Engineer: How does a nanobody grip a surface made mostly of small and oily side chains, with charged groups scattered among them? That is the problem at this site on a TfoX/Sxy family protein from an unclassified Brevundimonas.

The target, possibly a single domain, is: MIFALLDDGVVWLKGDDALGEAFVAAGSRPFTFPTKDGRTMSMSYWTLPETALDDPEEAVAWARRSLEVAVKKASGKKPRPVT

The starting nanobody, numbered sequentially along its chain, is: QVQLVESGGGLVQAGGSLRLSCAASGYPDLIVIAGWFRQAPGKEREGVAAMFAINGFKLYADSVKGRFTISRDKGKNTVYLQMDSLKPEDTATYYCAALFTTDEYKAYDQWGQGTQVTVSS

Analyst: All structures and binding effects here are computed, and none is measured. Each candidate is compared with the parent, the best design so far.

Engineer: What happens with isoleucine 33 to tryptophan, in CDR1?

Analyst: Ile33 rests on the target's helical Val60 and Ala63. The change is predicted to destabilize the complex severely. No reliable binding geometry emerges, perhaps because the indole is too bulky there.

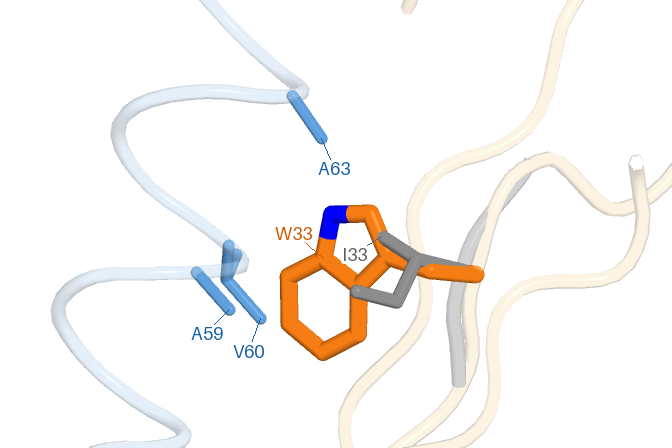
Isoleucine 33 to tryptophan, overlaid on the parent's pose, with the old side chain gray, the new one orange and target Ala59, Val60 and Ala63 blue. In every panel, a dashed line is a polar contact in that particular model; the description keeps to bonds found in a majority of the models.

Engineer: And isoleucine 54 to histidine with phenylalanine 57 to arginine, in CDR2?

Analyst: Ile54 grazes target Ala4, while Phe57 lies against target Val11 and Leu53. The predicted effect is strongly negative, with no dependable placement. Charge on that oily patch may be costly, though the changes are not separated.

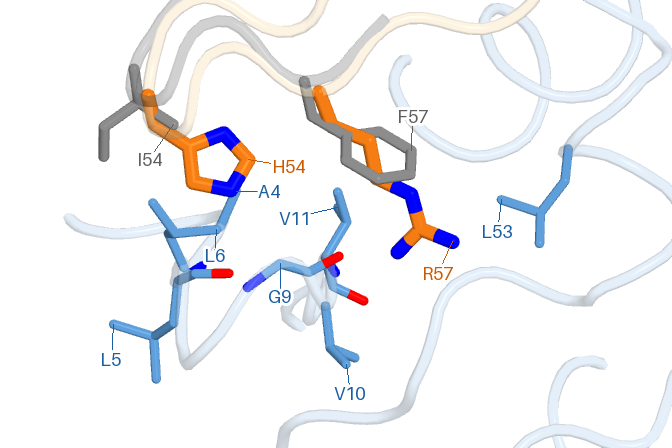
Both changes, overlaid on the parent's pose near target Ala4, Val11 and Leu53.

Engineer: What about alanine 50 to glycine and phenylalanine 57 to proline?

Analyst: Ala50 touches target Pro56, and Phe57 covers Val11 and Leu53. This pair is expected to hurt badly and leaves the binding geometry uncertain. Both changes remove nonpolar surface and could distort the backbone.

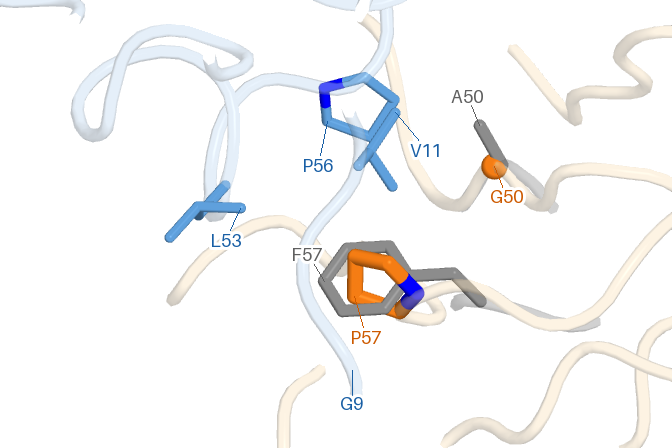
Gly50 and Pro57, overlaid on the parent's pose near target Val11, Leu53 and Pro56.

Engineer: In CDR3, leucine 99 to alanine with aspartate 109 to tyrosine?

Analyst: Leu99 contacts target Arg64 and Leu67, and Asp109 forms a salt bridge with Arg64. The predicted effect is sharply negative, with no trustworthy fit. Losing packing and charge pairing together may be too much.

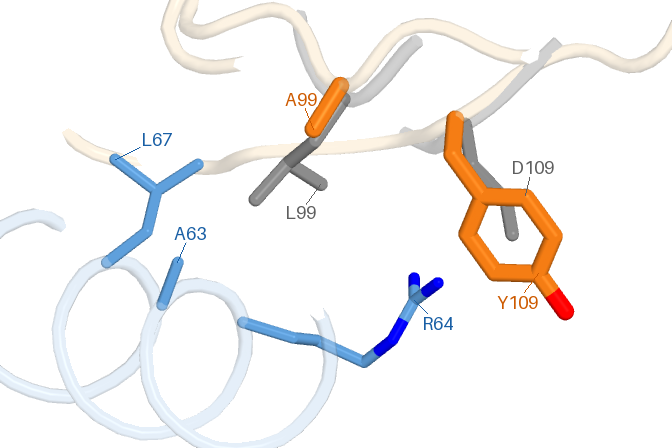
Ala99 and Tyr109, overlaid on the parent's pose near target Arg64 and Leu67.

Engineer: How does asparagine 55 to isoleucine fare?

Analyst: Asn55, in CDR2, touches target Leu6. The change is predicted to stabilize the complex greatly, and this becomes the parent. Ile55 spreads across the target's strand residues Ala4, Leu5, Leu6 and Val11. A branched hydrocarbon probably suits them better than an amide, which gives up water when buried.

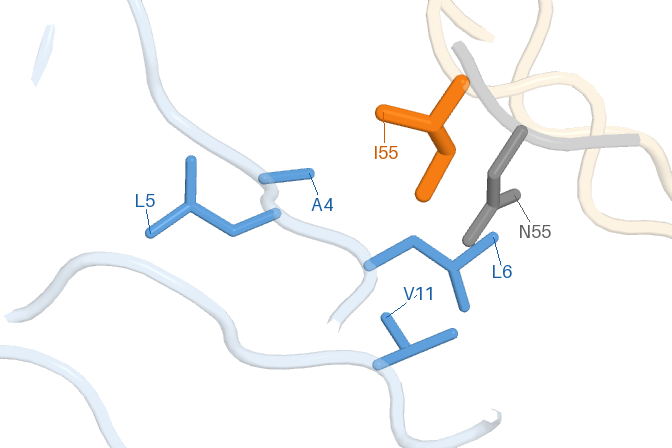
Asparagine 55 to isoleucine beside target Ala4, Leu5, Leu6 and Val11.

Engineer: What of valine 32 to isoleucine with phenylalanine 52 to leucine?

Analyst: Val32 meets target Phe3 and Leu67, while Phe52 reaches Phe3, Ala4, Val11, Leu13 and Ala63. The pair is expected to hurt. Ile32 keeps the same partners, but Leu52 only brushes Val11 and Ala63, suggesting that it underfills the ring's space.

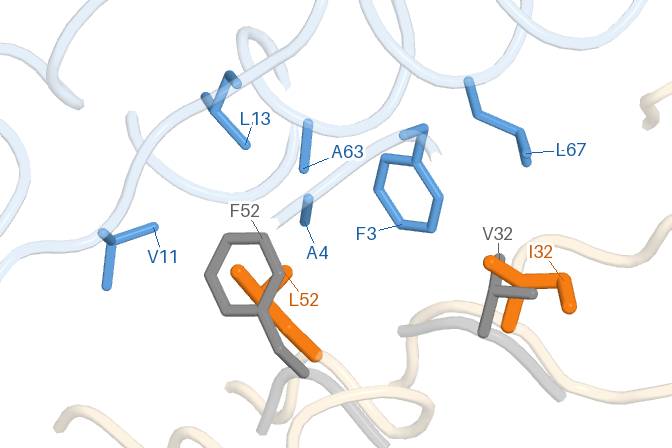
Ile32 and Leu52 among target Phe3, Val11, Leu13, Ala63 and Leu67.

Engineer: Take leucine 99 to tryptophan with aspartate 103 to glutamate.

Analyst: Leu99 sits on target Arg64 and Leu67, and Asp103 has no stable partner. The predicted effect is positive, so both changes enter the parent. Trp99 contacts Val60 and Arg64, while Glu103 stays free. The broad ring may cover the helix better, though its share is not isolated. The gain comes despite the nanobody's Asp109 losing its salt bridge.

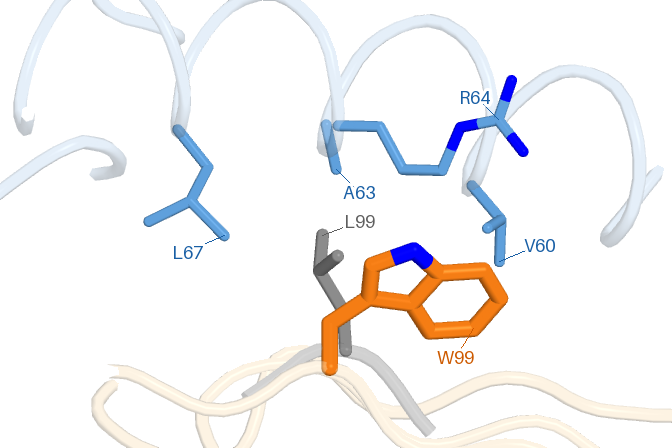
Leucine 99 to tryptophan beside target Val60, Arg64 and Leu67.

Engineer: And alanine 53 to isoleucine with tyrosine 105 to glycine?

Analyst: The nanobody's Ala53 makes no lasting contact, while Tyr105 lies on target Met1, Ala74, Ser75 and Lys78. Predicted stability hardly moves, and the parent stays. Ile53 finds no partner, and Gly105 only skims Met1, Val71 and Ser75. The ring's contacts may be worth little.

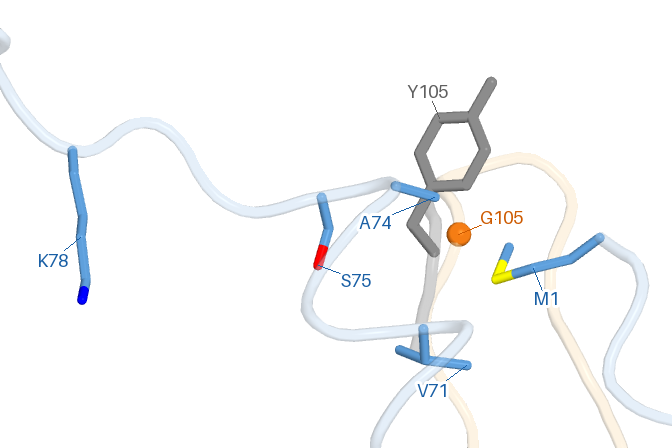
Tyrosine 105 to glycine near target Met1, Val71, Ala74 and Ser75.

Engineer: What about phenylalanine 57 to leucine with leucine 59 to lysine?

Analyst: Phe57 covers target Val11 and Leu53, and Leu59 meets target Leu53, Pro56 and Ala59. Together the changes are predicted to destabilize the complex heavily, leaving no credible arrangement. A smaller side chain beside a new charge probably matches this nonpolar patch poorly.

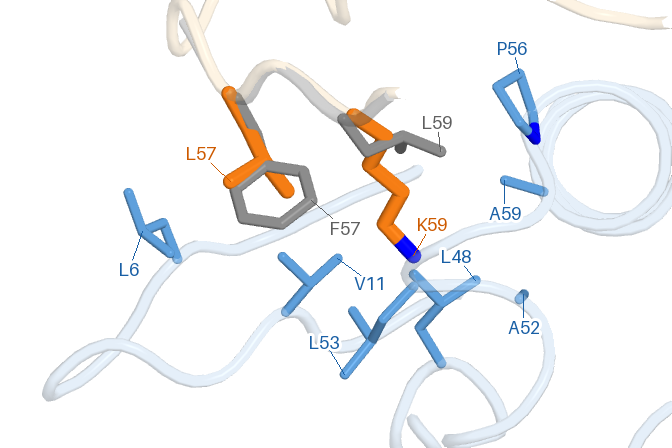
Leu57 and Lys59, overlaid on the parent's pose near target Val11, Leu53 and Pro56.

Engineer: And isoleucine 33 to tyrosine with phenylalanine 57 to tyrosine?

Analyst: Ile33 now touches target Phe3, Val60 and Ala63, and Phe57 still touches Val11 and Leu53. The predicted effect is strongly negative. Yet Tyr33 adds Arg64 and Leu67, hydrogen bonding to the Arg64 backbone, and Tyr57 adds Leu6. Crowding may outweigh these gains, since the nanobody's Trp99 loses Arg64 and its Leu59 loses Leu53.

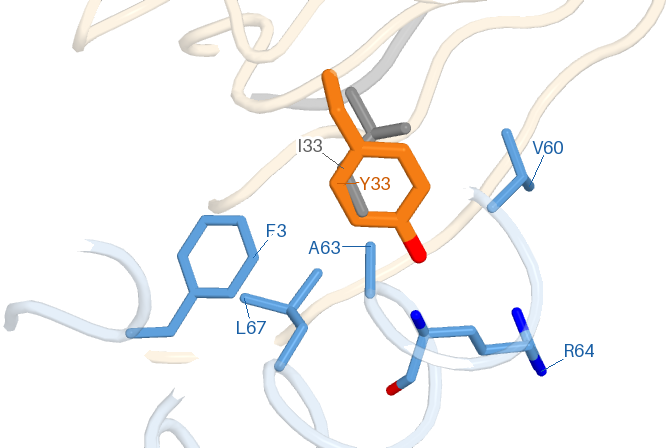
Isoleucine 33 to tyrosine among target Phe3, Val60, Ala63, Arg64 and Leu67.

Engineer: How about phenylalanine 52 to lysine with tyrosine 105 to phenylalanine?

Analyst: Phe52 nestles among target Val11, Leu48, Ala59 and Ala63, while Tyr105 meets Met1, Ala74, Ser75 and Lys78. This is expected to hurt greatly, and no convincing complex results. Burying lysine's charge seems a likelier cause than losing a hydroxyl.

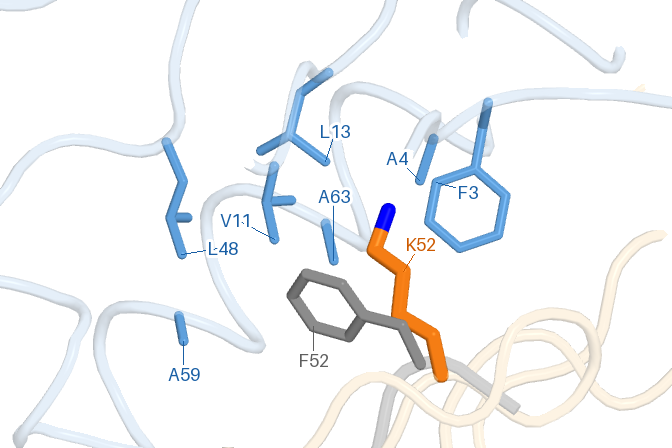
Phenylalanine 52 to lysine, overlaid on the parent's pose near target Val11, Leu48, Ala59 and Ala63.

Engineer: What does tyrosine 105 to glycine do alone?

Analyst: It removes the ring from target Met1, Ala74, Ser75 and Lys78. The predicted effect is neutral. Gly105 just grazes Met1 and Val71, and the nanobody's Gly47 gains a backbone hydrogen bond to target Glu57. The ring appears dispensable, though the parent keeps it.

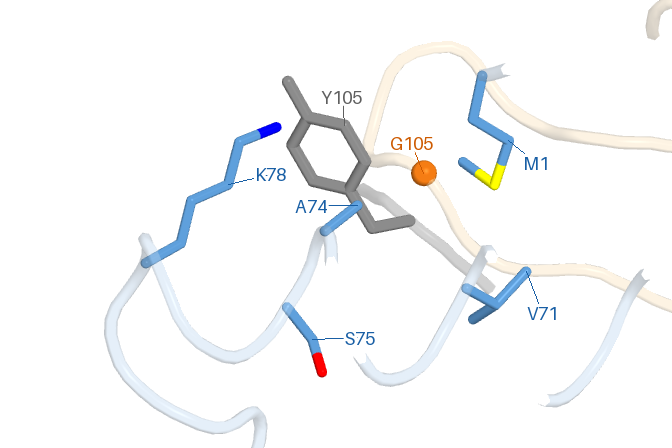
Tyrosine 105 to glycine near target Met1, Val71, Ala74 and Lys78.

Engineer: And tyrosine 105 to arginine?

Analyst: Tyr105 starts with those same partners, and the change is expected neither to help nor to hurt. Arg105 retains target Met1 and Ala74. This spot is probably exposed enough to accept very different side chains.

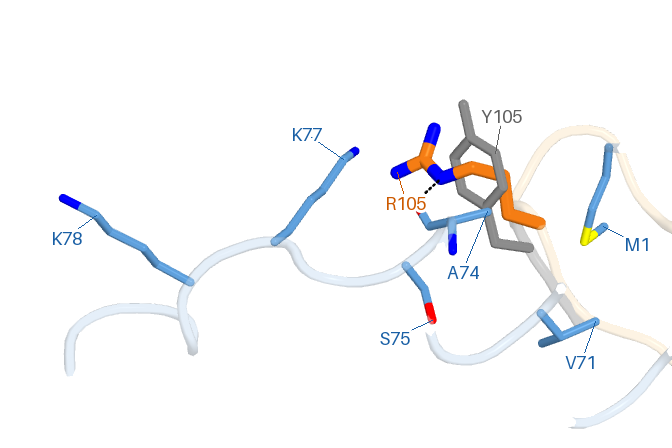
Tyrosine 105 to arginine near target Met1, Ala74 and Lys78.

Engineer: What about alanine 53 to isoleucine with isoleucine 54 to glutamate?

Analyst: Neither holds a steady contact with the target. The pair is predicted to stabilize the complex, and both changes join the parent. Ile53 and Glu54 also lack partners, so contacts do not explain the gain.

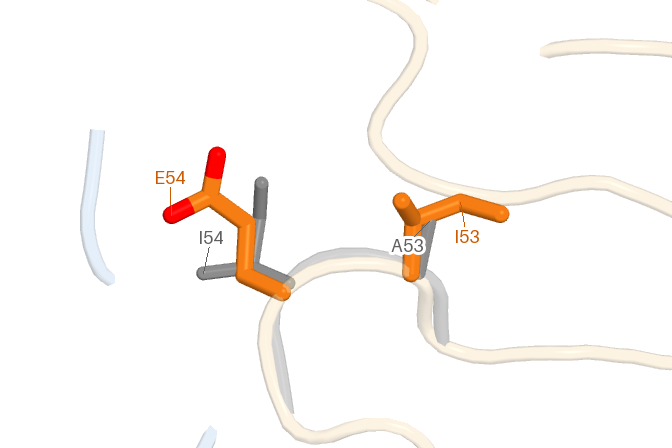
Alanine 53 to isoleucine and isoleucine 54 to glutamate, with no target residue close enough to draw.

Engineer: And phenylalanine 52 to valine with glutamate 104 to serine?

Analyst: Phe52 touches target Val11, Ala59 and Ala63, while Glu104 has no regular partner. The predicted effect is negative. Val52 reaches only Phe3, and Ser104 stays free. Like leucine, valine is probably too small to replace the ring.

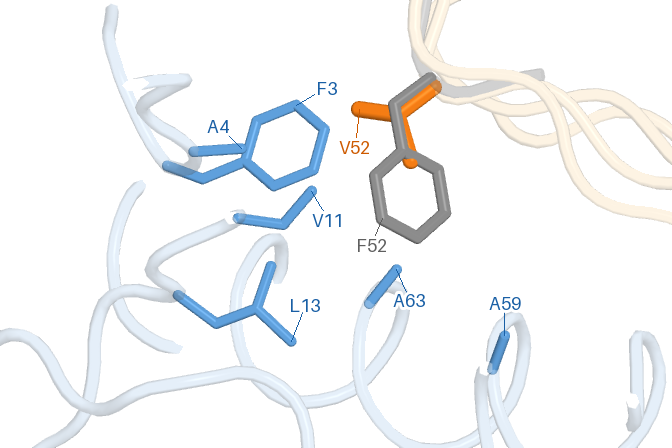
Phenylalanine 52 to valine near target Phe3, Val11, Ala59 and Ala63.

Engineer: Consider isoleucine 33 to glutamate with threonine 101 to proline.

Analyst: Ile33 rests on target Phe3, Val60 and Ala63, and Thr101 on Met1 and Leu67. The pair is expected to hurt severely, with no well-defined binding mode. A buried carboxylate, a constrained CDR3 backbone or both could be responsible.

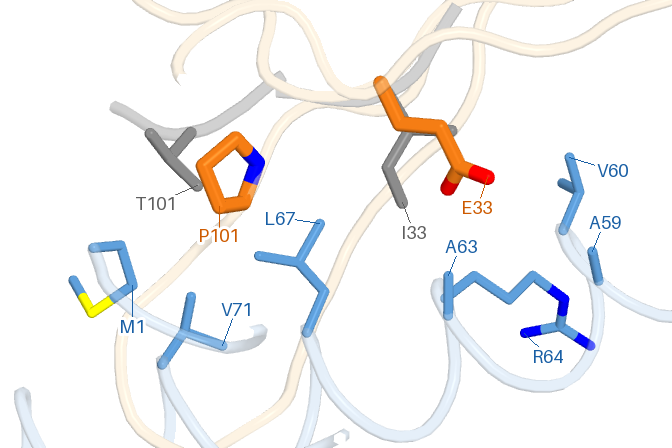
Glu33 and Pro101, overlaid on the parent's pose near target Met1, Val60, Ala63 and Leu67.

Engineer: What about lysine 106 to arginine?

Analyst: Lys106 only brushes target Val71. The predicted effect is negligible, and the parent stands. Arg106 keeps the same charge and faint contact, which probably explains the indifference.

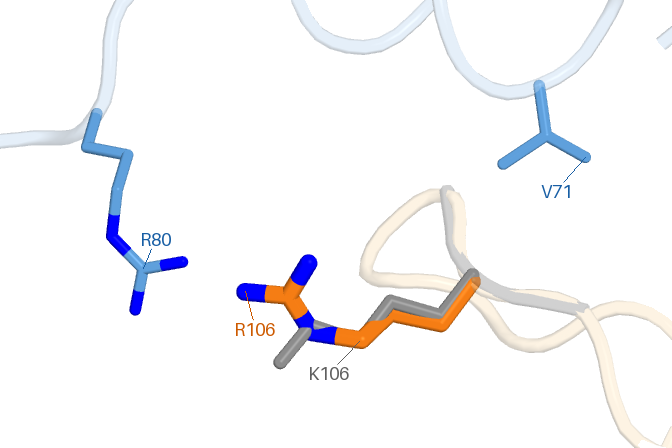
Lysine 106 to arginine near target Val71 and Arg80.

Engineer: Which design comes out best overall?

Analyst: The one carrying Ile53, Glu54, Ile55, Trp99 and Glu103. Its modelled interface is confident, and it is predicted to stabilize the complex far more than the starting nanobody.

Its sequence is: QVQLVESGGGLVQAGGSLRLSCAASGYPDLIVIAGWFRQAPGKEREGVAAMFIEIGFKLYADSVKGRFTISRDKGKNTVYLQMDSLKPEDTATYYCAAWFTTEEYKAYDQWGQGTQVTVSS

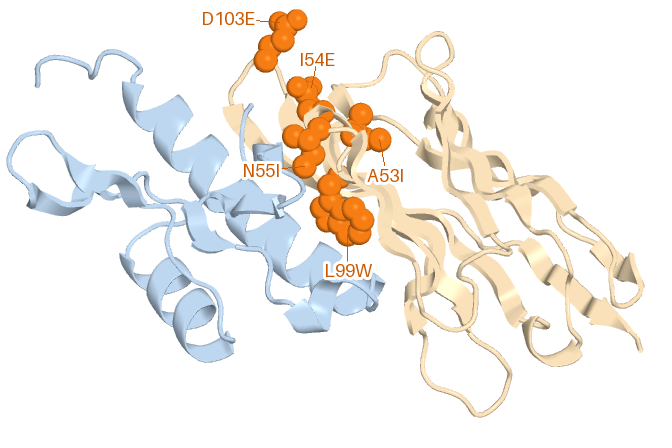
The whole final complex, with the target pale blue, the nanobody pale orange and side chains differing from the start as orange spheres.

Engineer: So what does this target want from a binder?

Analyst: The predictions favor a closely fitted nonpolar face. On the nanobody, that means isoleucine at 55 against the target's strands, phenylalanine at 52 and 57, compact aliphatic residues at 32, 33 and 59, and tryptophan at 99 over target Val60. Framework Arg45 pairs with target Glu57 throughout the step from start to finish, as judged by those two designs, while position 105 tolerates variety.

The predictions disfavor large rings at 33, smaller side chains at 52 or 57, and charge at 33, 52, 57 or 59. Most of that evidence comes from paired changes, so the overall pattern is firmer than any single assignment.